# Minibinder design against a MerR family regulator

The target was a MerR family transcriptional regulator from Actinomycetes, and the sequence used may represent only one domain of it. Proteins of this family bind DNA and control gene expression.

Target sequence: MRISELSARTGVSPRSLRYYEQQGLITADRRDNGYRDYTDDAVVTVLTIRSLYDLGFPSELIRVVLPCTTGEAVDQAVCRSVVDRVTGIRDDIAERVTHLARTRDTLTYFLSEQAAPGDAADRQGTGPARQAFLRQRFVPGAATATDD

Starting binder, 93 residues: SKKAVEDMKKTVRIFERRQLKLLKKMEEAPPERNPFYALLIGELYIAALSGAKEAREEEEDEELKEEYQKIIERVKKFYKKLQKKMEEIAKAK

The site was mostly helical. On the target, Val44, Leu47, Leu52, Cys68, Val82 and Val83 offered nonpolar surface, while Glu5, Arg9, Asp40, Asp41 and Arg50 supplied charges. The starting binder met them with two helices, the first contributing residues from Lys3 to Lys25 and the second from Arg33 to Glu54.

All structures and binding effects described here were computed, not measured, so however plausible they seem, they remain predictions. Each variant was made from the best design so far and compared with it.

## 1. A55K

The A55K variant, altered in the binder's second helix, ranked higher than the starting design. Ala55 had made no lasting contact with the target. Lys55 hydrogen-bonded to the backbone of target Ala8 and lay against target Arg9, although binder Lys10 lost its salt bridge to target Asp40.

Lysine has a long, flexible chain ending in a hydrogen-bond donor, so it can reach backbone that alanine cannot. That reach probably accounted for the gain, and A55K was carried forward.

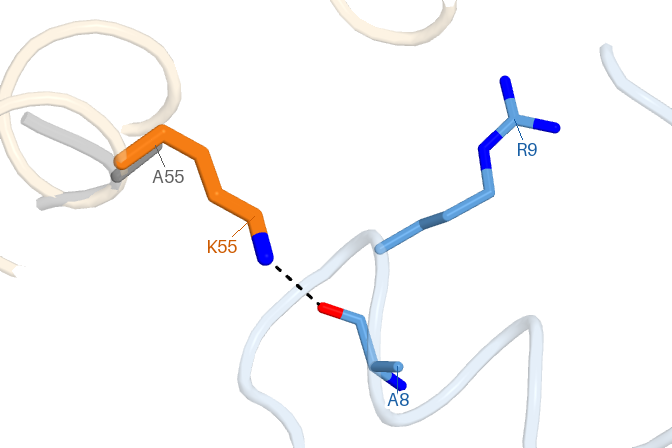
The A55K mutation beside target Ala8 and Arg9, with the old side chain in gray, the new one in orange and target residues in blue. Dashes in these pictures mark polar contacts in a single prediction; the text follows the consensus of the predictions, so the two can differ.

## 2. F15Y

With F15Y in the first helix, the modelled interface deteriorated sharply. Binder Phe15 had rested on target Val44 and Leu47, but the tyrosine variant could not be placed on the target with confidence, leaving no new contacts to interpret.

Tyrosine differs from phenylalanine only by a hydroxyl group, which needs both room and a hydrogen-bond partner. This nonpolar patch may have offered neither. Phe15 was retained.

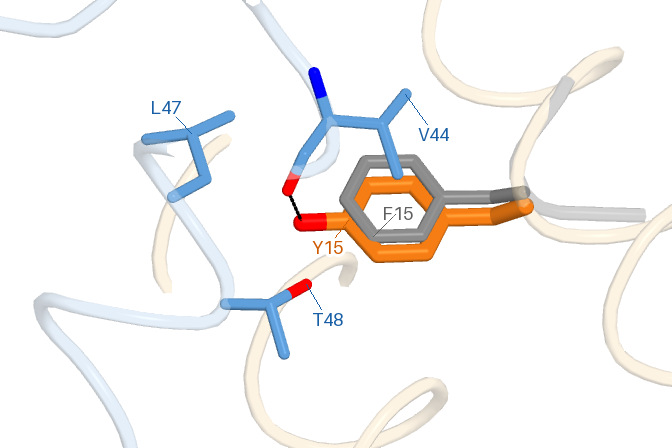
The F15Y mutation with target Val44, Leu47 and Thr48.

## 3. P35E and E54R

Two mutations in the second helix, P35E and E54R, together had a positive predicted effect. Binder position 35 had no persistent target contact as either proline or glutamate. Binder Glu54 had formed a salt bridge with target Arg50, whereas Arg54 lay against that residue, bringing like charges close together. Binder Lys55 also stopped packing against target Arg9.

These contacts did not readily explain the gain. Arginines can stack despite their charge, and replacing proline can favor a helix, but neither mutation was tested alone, so neither could be credited. Both were kept.

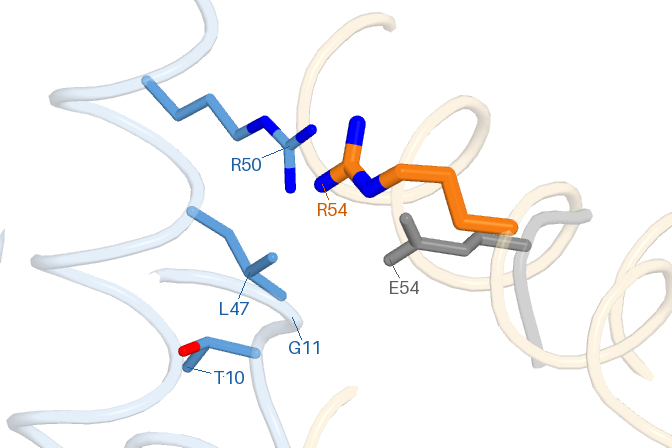
The E54R mutation with target Thr10, Gly11, Leu47 and Arg50.

## 4. L22S

L22S, in the first helix, was inferior by the score to the best design so far. Binder Leu22 had covered target Thr69 and Gly71, while Ser22 only grazed target Cys68. The salt bridge between binder Lys21 and target Glu72 disappeared as well.

Serine is short and polar, and it probably could not replace the surface that leucine buried where this target helix gives way to a loop. Leu22 stayed.

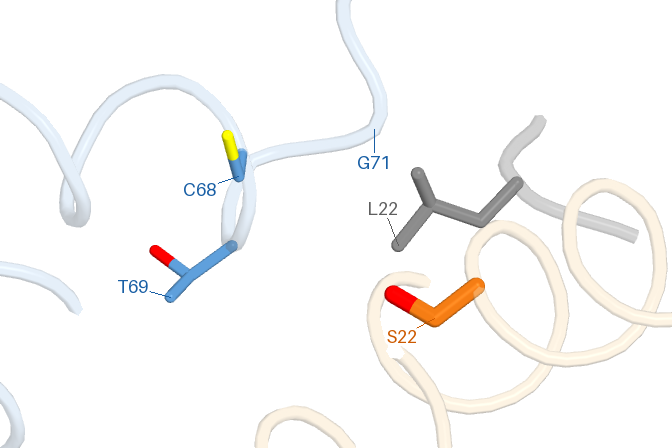
The L22S mutation with target Cys68, Thr69 and Gly71.

## 5. E43L

The second-helix mutation E43L was expected to enhance affinity substantially. Binder Glu43 had lain against target Leu52, placing a carboxylate beside a hydrocarbon side chain. Leu43 kept that contact and also reached target Phe57. Burying a charge without a partner is costly because it must shed water, so a nonpolar residue was probably a much better match here.

Other contacts shifted too. Binder Arg33 gained a hydrogen bond to the backbone of target Val74 and packing against Cys79, and binder Glu35 met target Val83. In the first helix, Ile14 lost contact with target Asp41, and Arg18 lost its hydrogen bonds to target Thr45 and the Asp41 backbone. The variant became the best design so far.

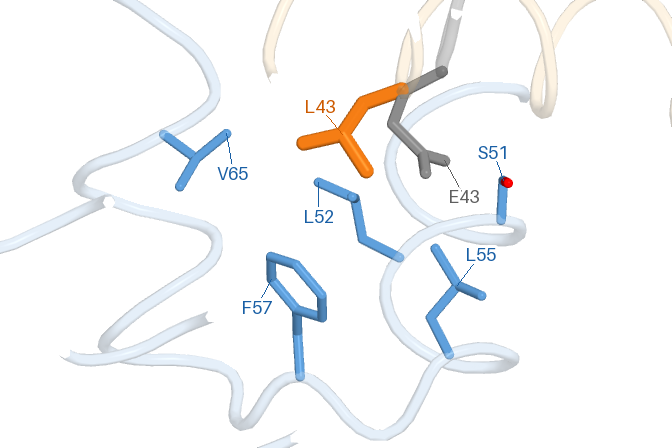
The E43L mutation with target Ser51, Leu52, Leu55, Phe57 and Val65.

## 6. D7E

D7E, early in the first helix, left the ranking essentially unchanged. Like binder Asp7, Glu7 packed against target Arg9 and formed a salt bridge with it, while sitting near the like charge of target Glu5. Binder Lys3 lost its salt bridge to that glutamate.

Lengthening the acid thus preserved the same mix of attraction and repulsion at position 7. The mutation was not adopted.

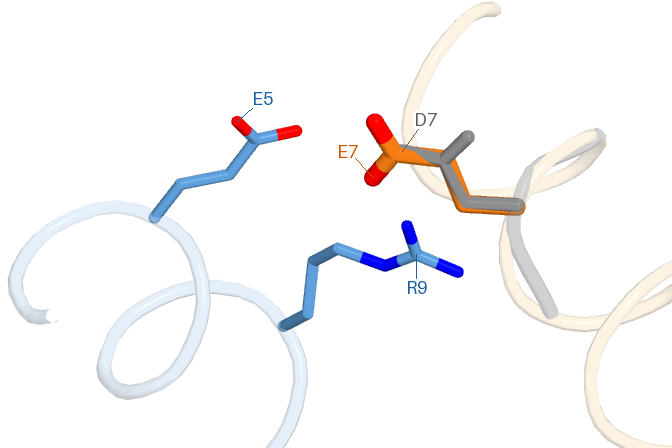
The D7E mutation with target Glu5 and Arg9.

## 7. I14F

The predicted effect of I14F, in the first helix, was neutral. Binder Ile14 had contacted target Asp40 and Val44, and Phe14 lay against the same residues.

There was evidently room for an aromatic ring in the model, but it found no additional partner, which may be why the extra bulk brought no benefit. Ile14 was kept.

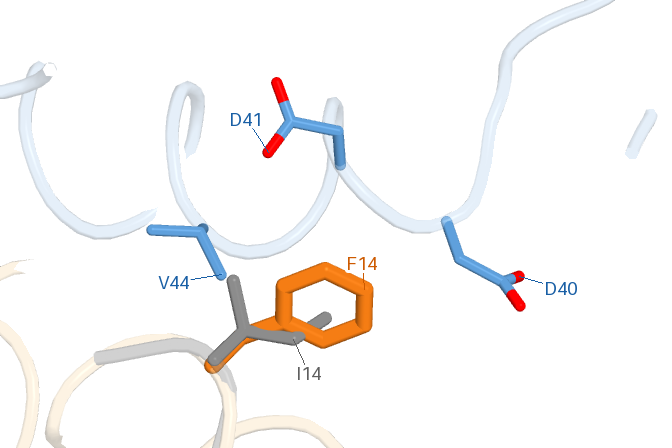
The I14F mutation with target Asp40, Asp41 and Val44.

## 8. I46L

After I46L in the second helix, the design ranked about level with the best design so far. Binder Ile46 had only brushed target Ser51, whereas Leu46 packed against target Leu55.

Moving the branch point of the side chain gave it a chemically suitable neighbor, but the new contact was perhaps too peripheral to matter. The design retained Ile46.

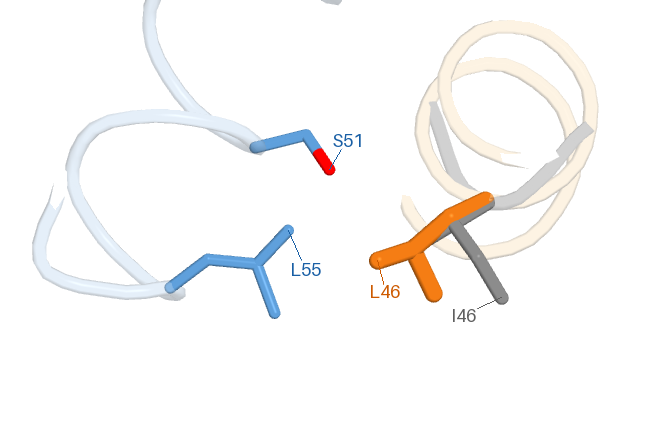
The I46L mutation with target Ser51 and Leu55.

## 9. R33A and A47L

Combining R33A and A47L, both in the second helix, was expected to reduce affinity greatly. Binder Arg33 had hydrogen-bonded to target Gln76 and the Val74 backbone and had lain against Cys79. Ala33 kept none of these contacts. Binder Ala47 had touched target Thr48, and the larger Leu47 touched both Thr48 and Ser51.

Elsewhere, binder Thr11, Lys21 and Phe36 lost contact with target Val43, Gly71 and Val83, respectively. Binder Ile14 regained target Asp41, and binder Arg18 recovered its hydrogen bonds to target Thr45 and the Asp41 backbone.

Removing the arginine may have loosened one end of the helix, or the leucine may have crowded a close approach between the proteins. The paired test could not separate these explanations, and both mutations were discarded.

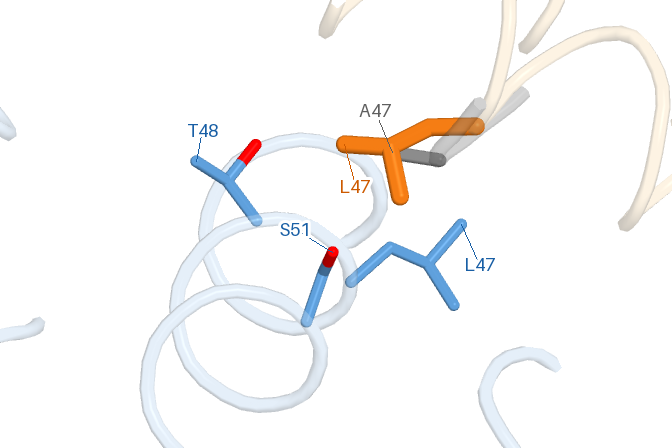
The A47L mutation with target Leu47, Thr48 and Ser51.

## 10. K21A and R54M

K21A in the first helix and R54M in the second together made no appreciable difference to the score. Binder Lys21 had rested on target Gly71, which Ala21 no longer held in contact. Binder Met54 still packed against target Arg50, without the like charge of Arg54, and also reached target Thr10 and Gly11. Binder Asp7 lost its salt bridge to target Arg9.

Gains and losses may have cancelled, or each change may have mattered little. Neither mutation was carried forward.

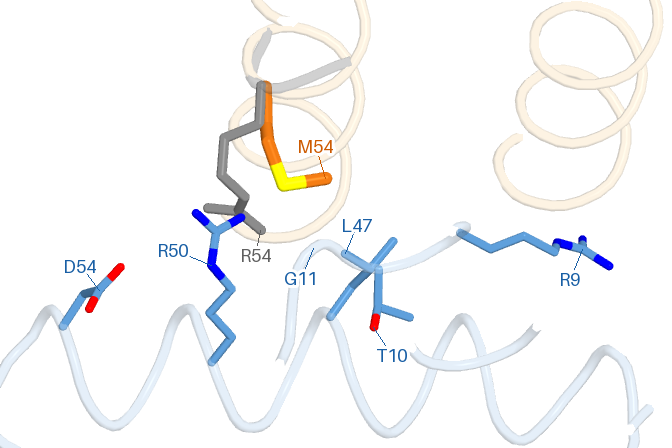
The R54M mutation with nearby target residues, including Thr10, Gly11 and Arg50.

## 11. L40V

The L40V variant, changed in the second helix, ranked much the same as the best design so far. Binder Leu40 had packed against target Cys68, and Val40 contacted both Cys68 and Thr69. Binder Arg18, Leu22 and Leu39 picked up contacts with target Thr70, Gly71 and Val83, respectively.

The smaller side chain may have let its neighbors settle differently while keeping the patch nonpolar. The added contacts brought no predicted advantage, so Leu40 remained.

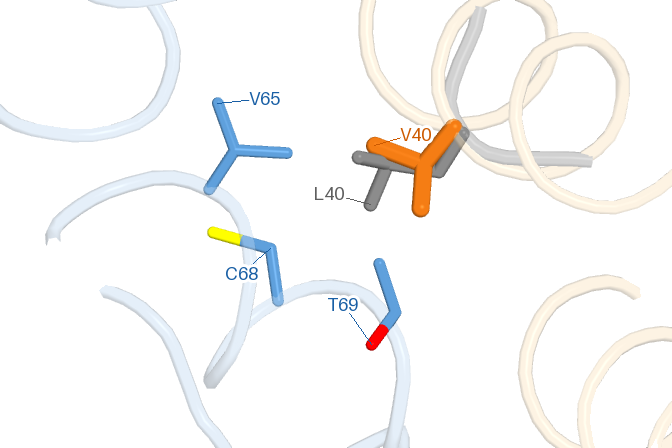
The L40V mutation with target Val65, Cys68 and Thr69.

## 12. I14V

With I14V in the first helix, the modelled interface neither improved nor deteriorated noticeably. Binder Ile14 had touched target Asp40 and Val44, and the shorter Val14 kept only Val44.

Valine, isoleucine and phenylalanine all fared similarly here, suggesting that nonpolar contact with target Val44 was sufficient and that size mattered little. Ile14 again stayed in place.

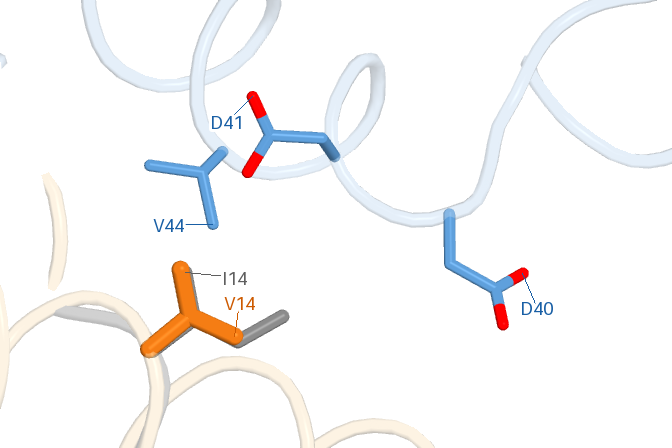
The I14V mutation with target Asp40, Asp41 and Val44.

## 13. D7L

D7L, in the first helix, was expected to leave affinity about where it was. Binder Leu7 still lay against target Arg9, but it had neither the salt bridge that Asp7 made there nor its like-charge encounter with target Glu5. The bridge from binder Lys3 to target Glu5 was also lost.

Removing the charge took away attraction and repulsion together, which may have roughly balanced out. The mutation was set aside.

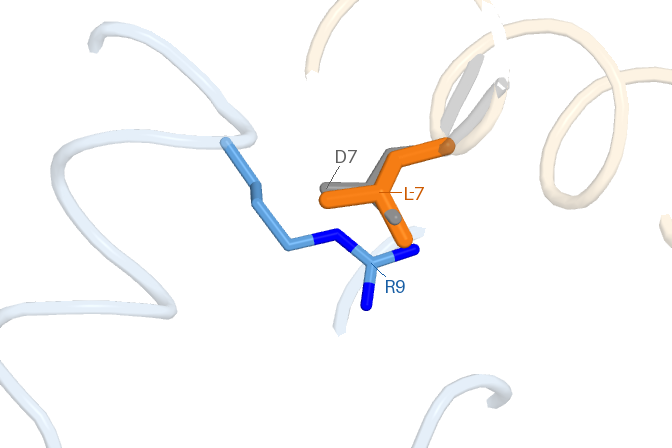
The D7L mutation with target Arg9.

## 14. K3Y

Near the start of the first helix, K3Y had a negligible predicted effect. Binder Lys3 had formed a salt bridge with target Glu5, whereas Tyr3 found no stable partner. Binder Asp7 was no longer close to target Glu5, and binder Ile14 lost contact with target Asp40.

Salt bridges at the edge of an interface compete with water and often contribute little, which could explain why this one was dispensable. Lys3 was kept.

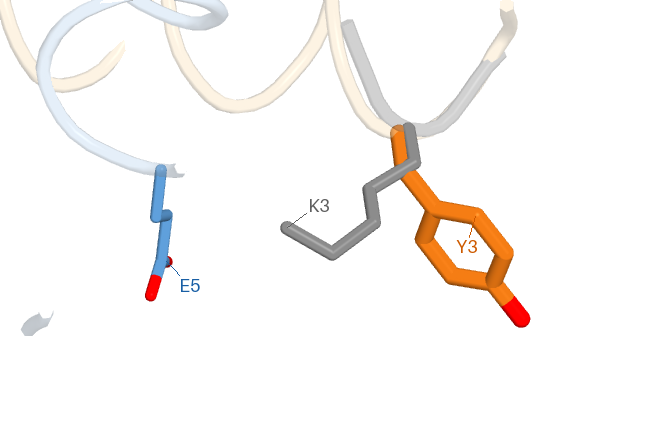
The K3Y mutation with target Glu5.

## 15. D7Y

The first-helix variant D7Y ranked on a par with the best design so far. Binder Tyr7 packed against target Arg9, without the salt bridge of Asp7 or its unfavorable proximity to target Glu5. Binder Lys3 again lost its bridge to target Glu5.

Aspartate, glutamate, leucine and tyrosine all lay against target Arg9 and performed alike, so this position appeared to need no particular charge or shape. Asp7 was retained.

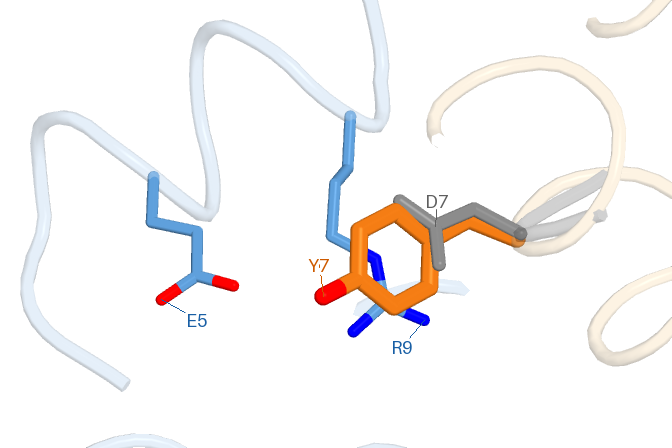
The D7Y mutation with target Glu5 and Arg9.

## The best design and what the target favors

The best design overall was variant 5, carrying P35E, E43L, E54R and A55K. It ranked far higher than the starting binder, and its interface was predicted with confidence.

Final sequence: SKKAVEDMKKTVRIFERRQLKLLKKMEEAPPERNEFYALLIGLLYIAALSGAKRKREEEEDEELKEEYQKIIERVKKFYKKLQKKMEEIAKAK

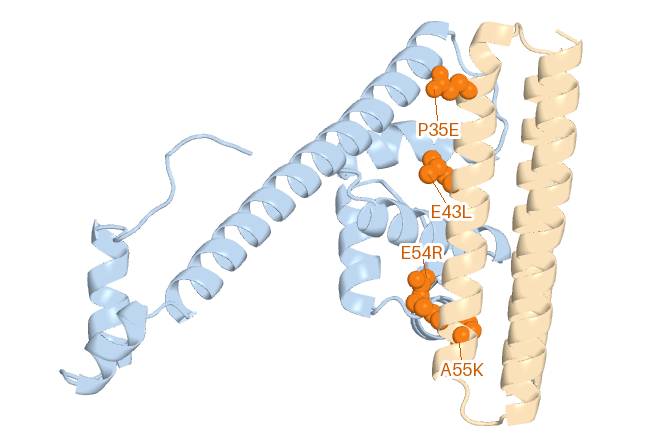
The whole final complex, with the target in pale blue, the binder in pale orange and side chains that differ from the start as orange spheres.

The predictions favored a nonpolar center, with binder Phe15 on target Val44 and Leu47, binder Leu43 on target Leu52 and Phe57, and binder Leu22 on target Thr69. Binder Phe36, which was never varied, covered target Cys68, Val74, Cys79, Val82 and Val83. Binder positions 14 and 40 accepted nonpolar side chains of different sizes, and position 46 took either isoleucine or leucine.

Toward the edges, the models favored a long hydrogen-bond donor, binder Lys55, reaching the backbone of target Ala8. They also supported keeping binder Arg33 with a small Ala47, and Glu35 with Arg54, although each pair was tested only jointly. The salt bridges from binder positions 3 and 7 appeared optional.

The choices the predictions disfavored were a ring hydroxyl at binder position 15, a small polar residue at 22, an acid at 43, and the loss of Arg33 combined with extra bulk at 47.